Nanobody mutations against RimI

The target is RimI from Arthrobacter, an acetylase of ribosomal protein S18. Its site spans helices, strands and loops, mixing charged and aromatic side chains.

Target sequence: MTFTLRTATPEDAETLPRLHLAAWKESYGHLLPKEFFETREATMDESVERHRKALAGAYQPVLAHDNAGELVGMAFAAPSRDDDAPCSLELQMIYALRRVHGTGVGQALLDAVIGKDEAYLWVLEDNPRAQAFYRRNGFVPDGRRELLPPEWEELPEIRMVRPAVGG

Starting nanobody: QVQLQESGGGLVQAGGSLRLSCAASGRTFIIDDMGWFRQAPGTEREFVAAIYIDAGKQYYADSVKGRFTISIDKAKNTVYLQMNSLKPEDTAVYYCAAASEFTNPTRFSYWGQGTQVTVSS

Predicted starting complex, target first:
Amino acid sequence: MTFTLRTATPEDAETLPRLHLAAWKESYGHLLPKEFFETREATMDESVERHRKALAGAYQPVLAHDNAGELVGMAFAAPSRDDDAPCSLELQMIYALRRVHGTGVGQALLDAVIGKDEAYLWVLEDNPRAQAFYRRNGFVPDGRRELLPPEWEELPEIRMVRPAVGG
Amino acid sequence: QVQLQESGGGLVQAGGSLRLSCAASGRTFIIDDMGWFRQAPGTEREFVAAIYIDAGKQYYADSVKGRFTISIDKAKNTVYLQMNSLKPEDTAVYYCAAASEFTNPTRFSYWGQGTQVTVSS
């Protein structure tokens, strides 16, 4: 049950958007039409290029690799961009492939990007596994609910917030 | 990091047309969706139209289908809303919005200041 963490670089631009799509297929494949995933496969080169540009700047997620060197998870936190944010730190992404669930990789990624800080996140309402993980980590819904863009079938999402863990 | 600026609003008679523009600036490479929302006084902001940029896939609210067309000039990072056959019910402040694949879930998180559209009867 060994994995390593490191900060992404622009050289990760080919694998990172592929990890996102794989994680989305595992987590959301029953909620979204096949066309959603087919479209993203067809436009992967565009996503790779956007990732390359982002990774050359301030976007520096933490990546998890397994013993074979395969990318299996990632997380990213940054200052909030919401006008009505409940706090200043937002967990903007966290994913781990199903095959590494229960190995501690999700916890290690979360701790690496938010530590003990107060933070908030948005999560699909119909994602009980992710919500259970966030509740175990002290996040609770704060009452905000919004719909995703039409390309995401307007699936509802909720906001969850966690206070700082003792100083 | 991303700024959105609307233009093209104004006063028009029912049955007329307007074309709204929204120019994105800053870290525009992070944007994968752009769209339009509108809000009349005393109502909630409502979805009008959106485009998924990489595939050019367009989406419309039922109330505007057949009358409004969204398009994008990728080179200028500018989205347009062509509004035809305008009705008094279309009177609202129109907001440009953008969403980024670098936030999850991918939600509209960048907003313009809005441009007024007034359709007289």

All structures and binding changes here are computed, not measured. Numbering runs sequentially along each chain rather than by an antibody scheme. Each mutant is built on the incumbent, the best design so far, and compared with it.

1. For Tyr52Glu + Ala55Gln + Phe102Gln + Ser109Gln, which way does predicted binding move? Result: Sharply downward. In CDR2, Glu52 gives up the ring's contacts with target Thr39 and Arg40 and puts a like charge beside target Glu151. In CDR3, Gln102 loses target His51 and Ala54. These losses probably outweigh Gln55 touching target Thr43 and Gln109 hydrogen-bonding to target Arg81, though no mutation is isolated.

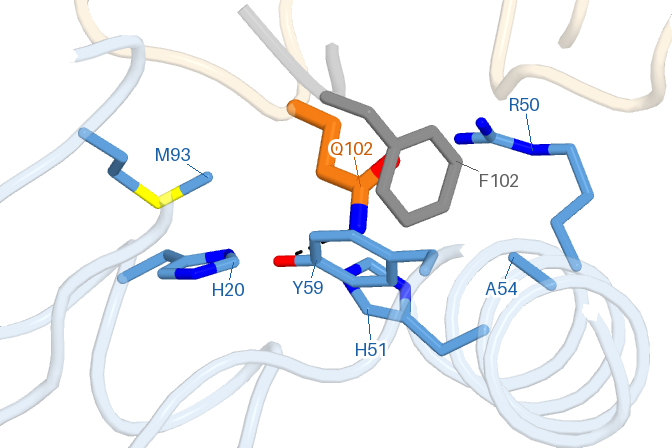
Phe102Gln near target His51, Ala54 and Tyr59, with the old side chain gray, the new one orange and target residues blue. Throughout, dashed lines are the polar contacts of just the one model drawn; a bond that most other predictions lack is treated as absent in the text.

2. Is Thr106Pro predicted to be a help, a hindrance or neither? Result: A help, and it becomes the incumbent. Both residues at this CDR3 position rest against target Trp152, and binder Tyr52 gains a hydrogen bond to target Thr43. A nonpolar side chain may suit the tryptophan better than threonine does, but the contacts leave the cause uncertain.

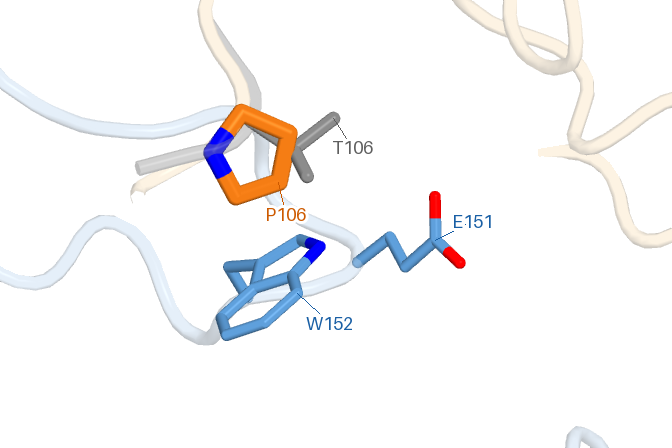
Thr106Pro beside target Glu151 and Trp152.

3. Is Ser109Tyr modelled as a stronger or weaker binder than the incumbent? Result: Neither; it is about equivalent. Tyrosine keeps this CDR3 position's hydrogen bond to target Arg81, lies against that residue and also bonds to target Glu90. Extra polar bonds may only repay the cost of displacing water.

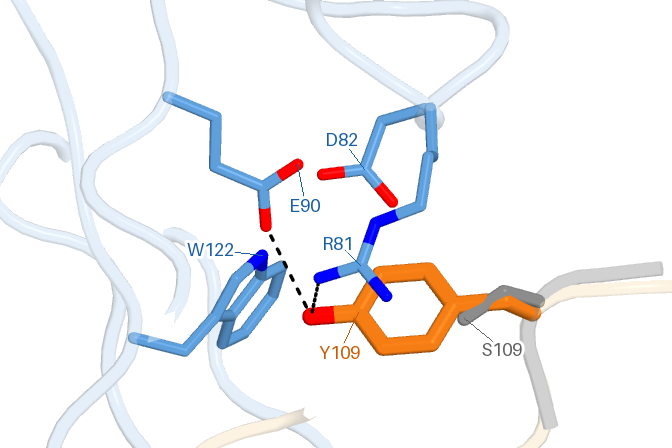
Ser109Tyr among target Arg81, Asp82, Glu90 and Trp122.

4. Is a colleague correct that Glu101Gln should bind more poorly? Result: No, predicted binding is comparable. The neutral amide in CDR3 gives up the salt bridge to target Arg50 but keeps the hydrogen bond to target Ser47. New bonds from the binder's CDR1 backbone to that arginine may compensate.

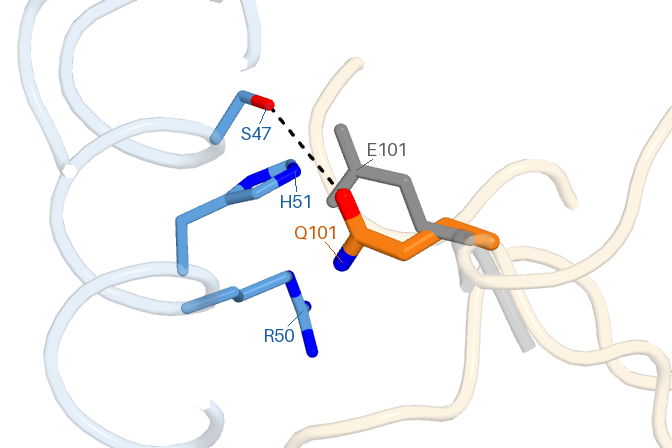
Glu101Gln beside target Ser47, Arg50 and His51.

5. In which direction does Phe29Leu + Asp33Leu + Glu101Asp + Thr103Lys shift predicted affinity? Result: Downward, by a large margin. In CDR1, Leu29 loses target Ala54, while Leu33 removes a like charge near target Glu151. The shorter Asp101 still pairs with target Arg50 but misses Ser47 and His51. Lys103 pairs with target Glu90 yet sits near the positive Arg81. Repulsion and shortened reach are plausible causes, but cannot be separated.

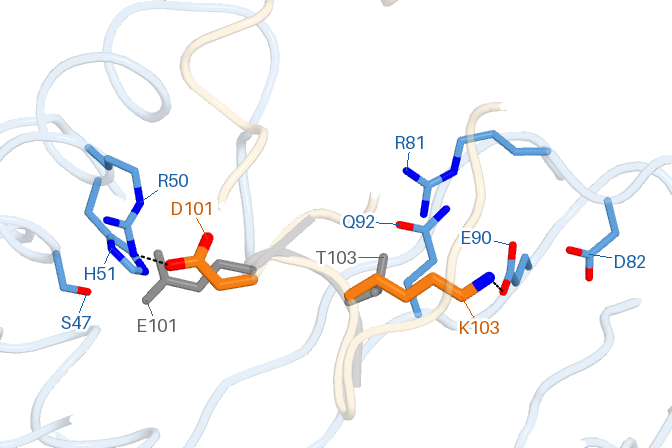
Thr103Lys and Glu101Asp with target Ser47, Arg50, His51, Arg81 and Glu90.

6. For Phe108Leu, does predicted binding rise or fall? Result: There is no clear change. Leucine keeps this CDR3 position's contact with target Pro149, which apparently does not demand an aromatic ring. Binder Arg107 loses its salt bridge to target Glu157 at no evident cost.

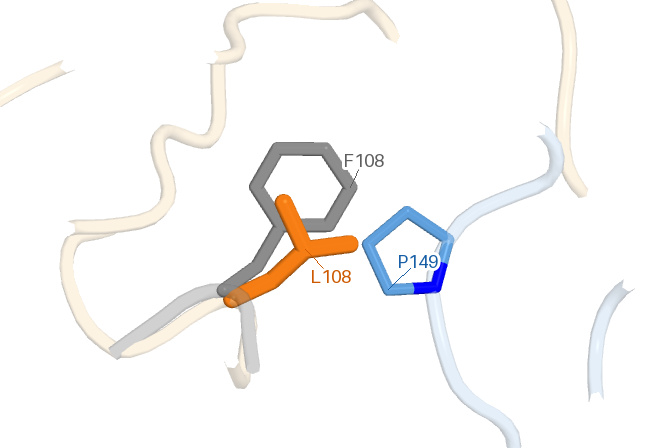
Phe108Leu against target Pro149.

7. What is the computed verdict on Phe29Val + Tyr59Phe + Phe102Trp + Pro106Leu: help or hindrance? Result: Neither, really. Trp102 extends to target His20 and Met93, and Leu106 to target Trp24, Phe36 and Leu148. However, Val29 loses steady contact, binder Phe59 leaves target Pro150, and the nanobody shifts position. The added hydrophobic contact may simply offset those losses.

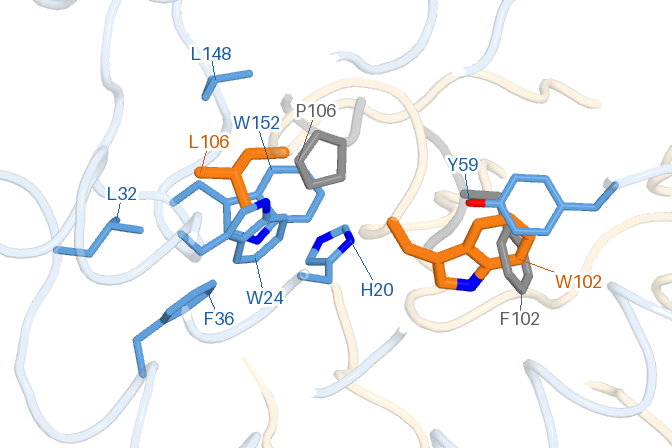
Phe102Trp and Pro106Leu among target His20, Trp24, Phe36, Tyr59, Leu148 and Trp152.

8. Which describes Tyr52Ile in the prediction, stronger or weaker? Result: Neither; it roughly matches the incumbent. Isoleucine retains target Glu151 but loses Thr39, Arg40 and the hydrogen bond to Thr43. A new salt bridge from binder Asp32 to target Arg50 may make up the difference.

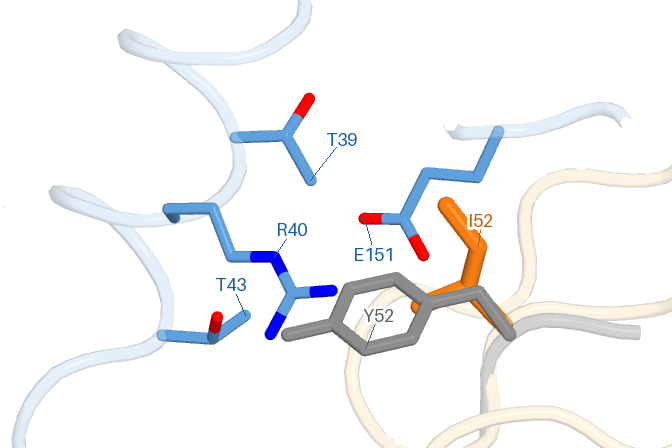
Tyr52Ile near target Thr39, Arg40, Thr43 and Glu151.

9. Would a colleague be right to expect poorer binding from Ile30Leu? Result: No, modelled binding stays much the same. Either CDR1 side chain only grazes target Arg50, and leucine also brushes Ala54, so the difference in branching probably has little to act on.

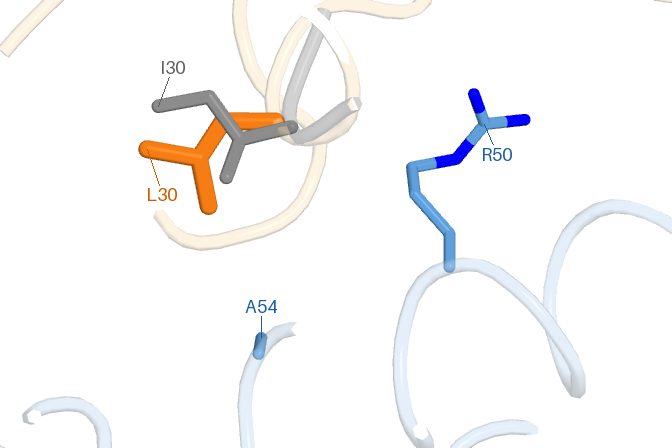
Ile30Leu near target Arg50 and Ala54.

10. Where does Tyr52Trp + Asp54Thr + Tyr59Ile + Phe102Gln take predicted affinity? Result: Steeply downward. Trp52 keeps the ring contacts and hydrogen-bonds to target Glu151, but Thr54 forfeits CDR2's salt bridge to target Arg50, and binder Ile59 loses Glu151. Gln102 again withdraws from target His51 and Ala54, while binder Phe29 loses its contacts. Its presence in mutant 1 too makes Gln102 suspect, without proving it responsible.

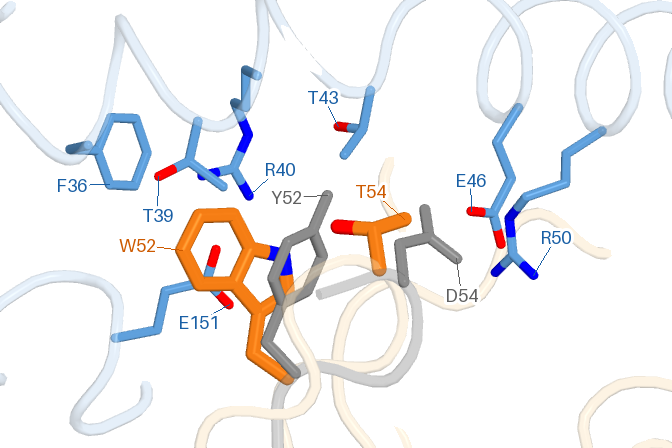
Tyr52Trp and Asp54Thr with target Thr39, Arg40, Thr43, Glu46, Arg50 and Glu151.

11. For Tyr52Phe, what is the direction of any predicted change? Result: Upward: binding improves, and this becomes the incumbent. The ring stays against target Thr39, Arg40 and Glu151, while the hydroxyl and the bond to Thr43 go. Binder Asp33 gains a salt bridge to target Arg40, and binder Phe108 reaches target Pro150. Given the isoleucine result, the inference is that the ring is useful and the hydroxyl dispensable.

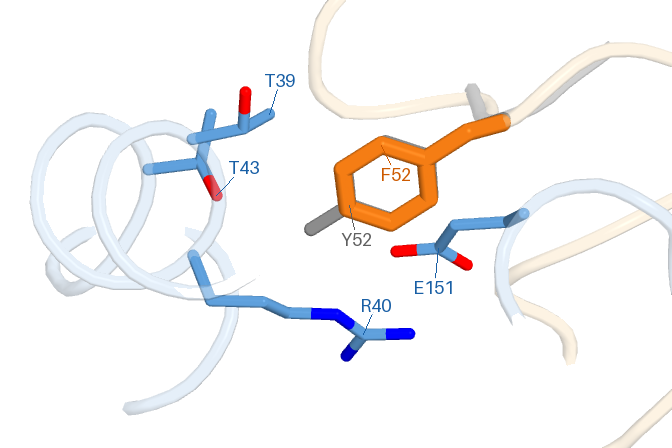
Tyr52Phe among target Thr39, Arg40, Thr43 and Glu151.

12. Does the prediction make Phe29Tyr a help or a hindrance? Result: Neither. Both CDR1 rings lie against target Lys53 and Ala54, and the added hydroxyl finds no bonding partner on the target.

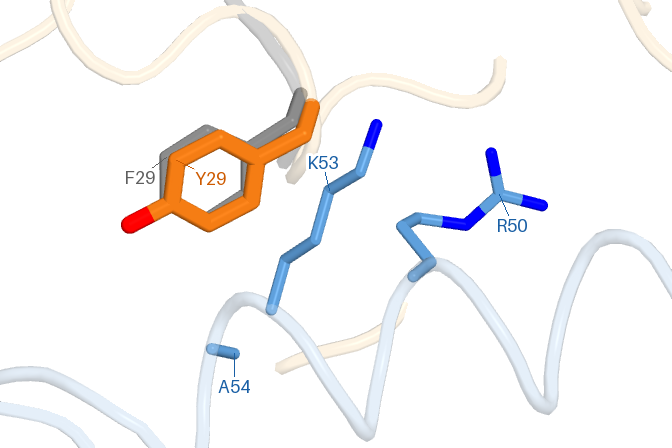
Phe29Tyr beside target Arg50, Lys53 and Ala54.

13. Is Thr103Ser expected to bind more strongly or more weakly? Result: About equally. Without the methyl group, this CDR3 residue only skims target Arg81 and Gln92. Binder Pro105 gains contact with target Tyr28 and Trp152, perhaps balancing that loss.

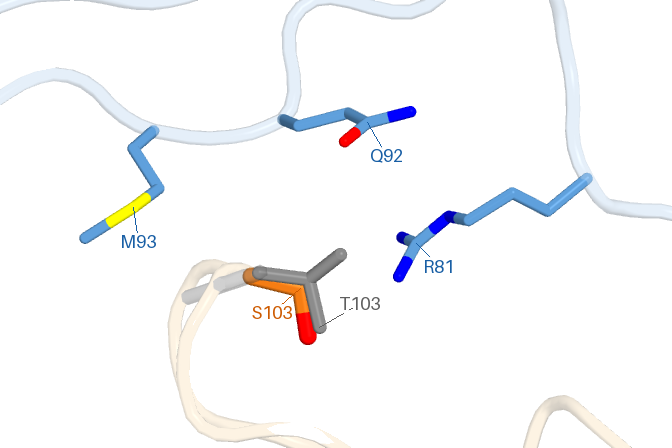
Thr103Ser near target Arg81, Gln92 and Met93.

14. Is it true that Asp32Tyr + Phe52Met + Pro106Ala + Phe108Ile should bind more poorly? Result: No, computed binding is comparable. Tyr32 gives up a salt bridge to target Arg40, Met52 also loses that arginine, and Ile108 leaves target Pro149 and Pro150. Ala106 keeps target Trp152 and adds Leu148. The contacts do not explain why so much loss is tolerated.

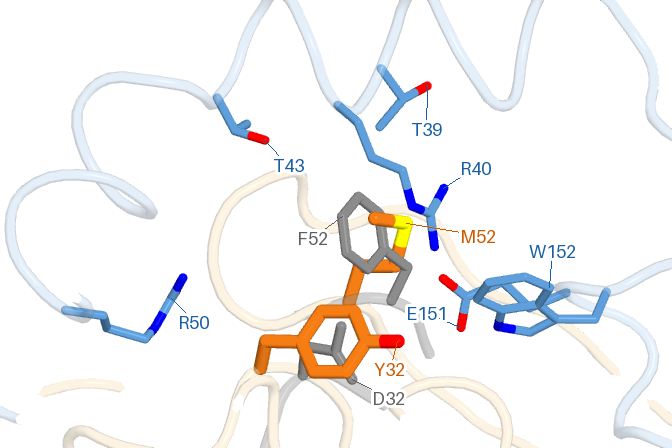
Phe52Met and Asp32Tyr with target Thr39, Arg40, Arg50, Glu151 and Trp152.

15. Which way does Phe102Leu + Thr103Ser + Asn104Ser + Ser109Ala shift predicted affinity? Result: Upward, and it becomes the incumbent. Leu102 keeps target His51 and Tyr59 while releasing Arg50 and Ala54. Ser103 hydrogen-bonds to target Arg81, and Ala109 rests against it. Ser104 swaps a hydrogen bond to target Tyr28 for one to Tyr95, keeping those to Trp24 and the Gln92 backbone. Smaller side chains may let CDR3 seat better, but no single mutation can be credited, and Thr103Ser alone makes no clear difference.

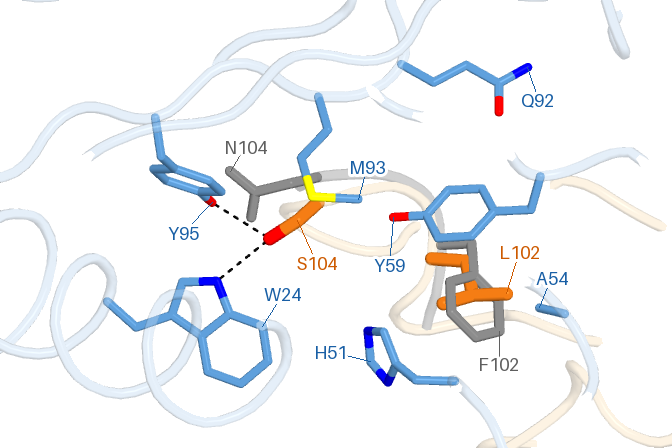
Asn104Ser and Phe102Leu among target Trp24, His51, Tyr59, Gln92, Met93 and Tyr95.

The best design carries Tyr52Phe + Phe102Leu + Thr103Ser + Asn104Ser + Thr106Pro + Ser109Ala. It is predicted to bind far better than the start, with a confidently modelled interface.

Final nanobody: QVQLQESGGGLVQAGGSLRLSCAASGRTFIIDDMGWFRQAPGTEREFVAAIFIDAGKQYYADSVKGRFTISIDKAKNTVYLQMNSLKPEDTAVYYCAAASELSSPPRFAYWGQGTQVTVSS

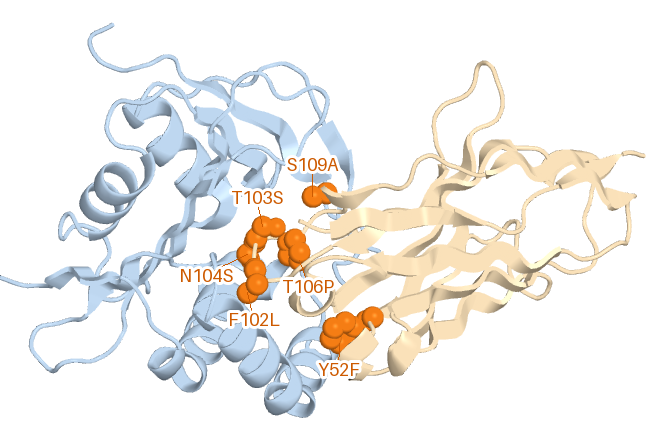
The whole final complex, with the target pale blue, the binder pale orange and side chains that differ from the start as orange spheres.

What does this target want from a binder? The predictions favor phenylalanine at binder position 52, against target Thr39, Arg40 and Glu151, and proline over threonine at 106, against target Trp152. These are the gains traced to single mutations, although other nonpolar residues are tolerated at both positions. They also favor a hydrophobic residue at 102, by target His51 and Tyr59, together with small hydrogen-bonding residues at 103 and 104 and alanine at 109.

The best model keeps acidic binder residues at 32, 33, 54 and 101 facing target Arg40 and Arg50, though not every charge is essential. Binder Arg107 pairs with target Asp82, Glu90 and Glu146. The substitutions tried singly at binder positions 29, 30 and 108 make little predicted difference.

The predictions argue against glutamine at 102, an acid at 52, lysine at 103 and removing the acid at 54, though each appears only alongside other mutations. More contacts alone do not ensure better predicted binding.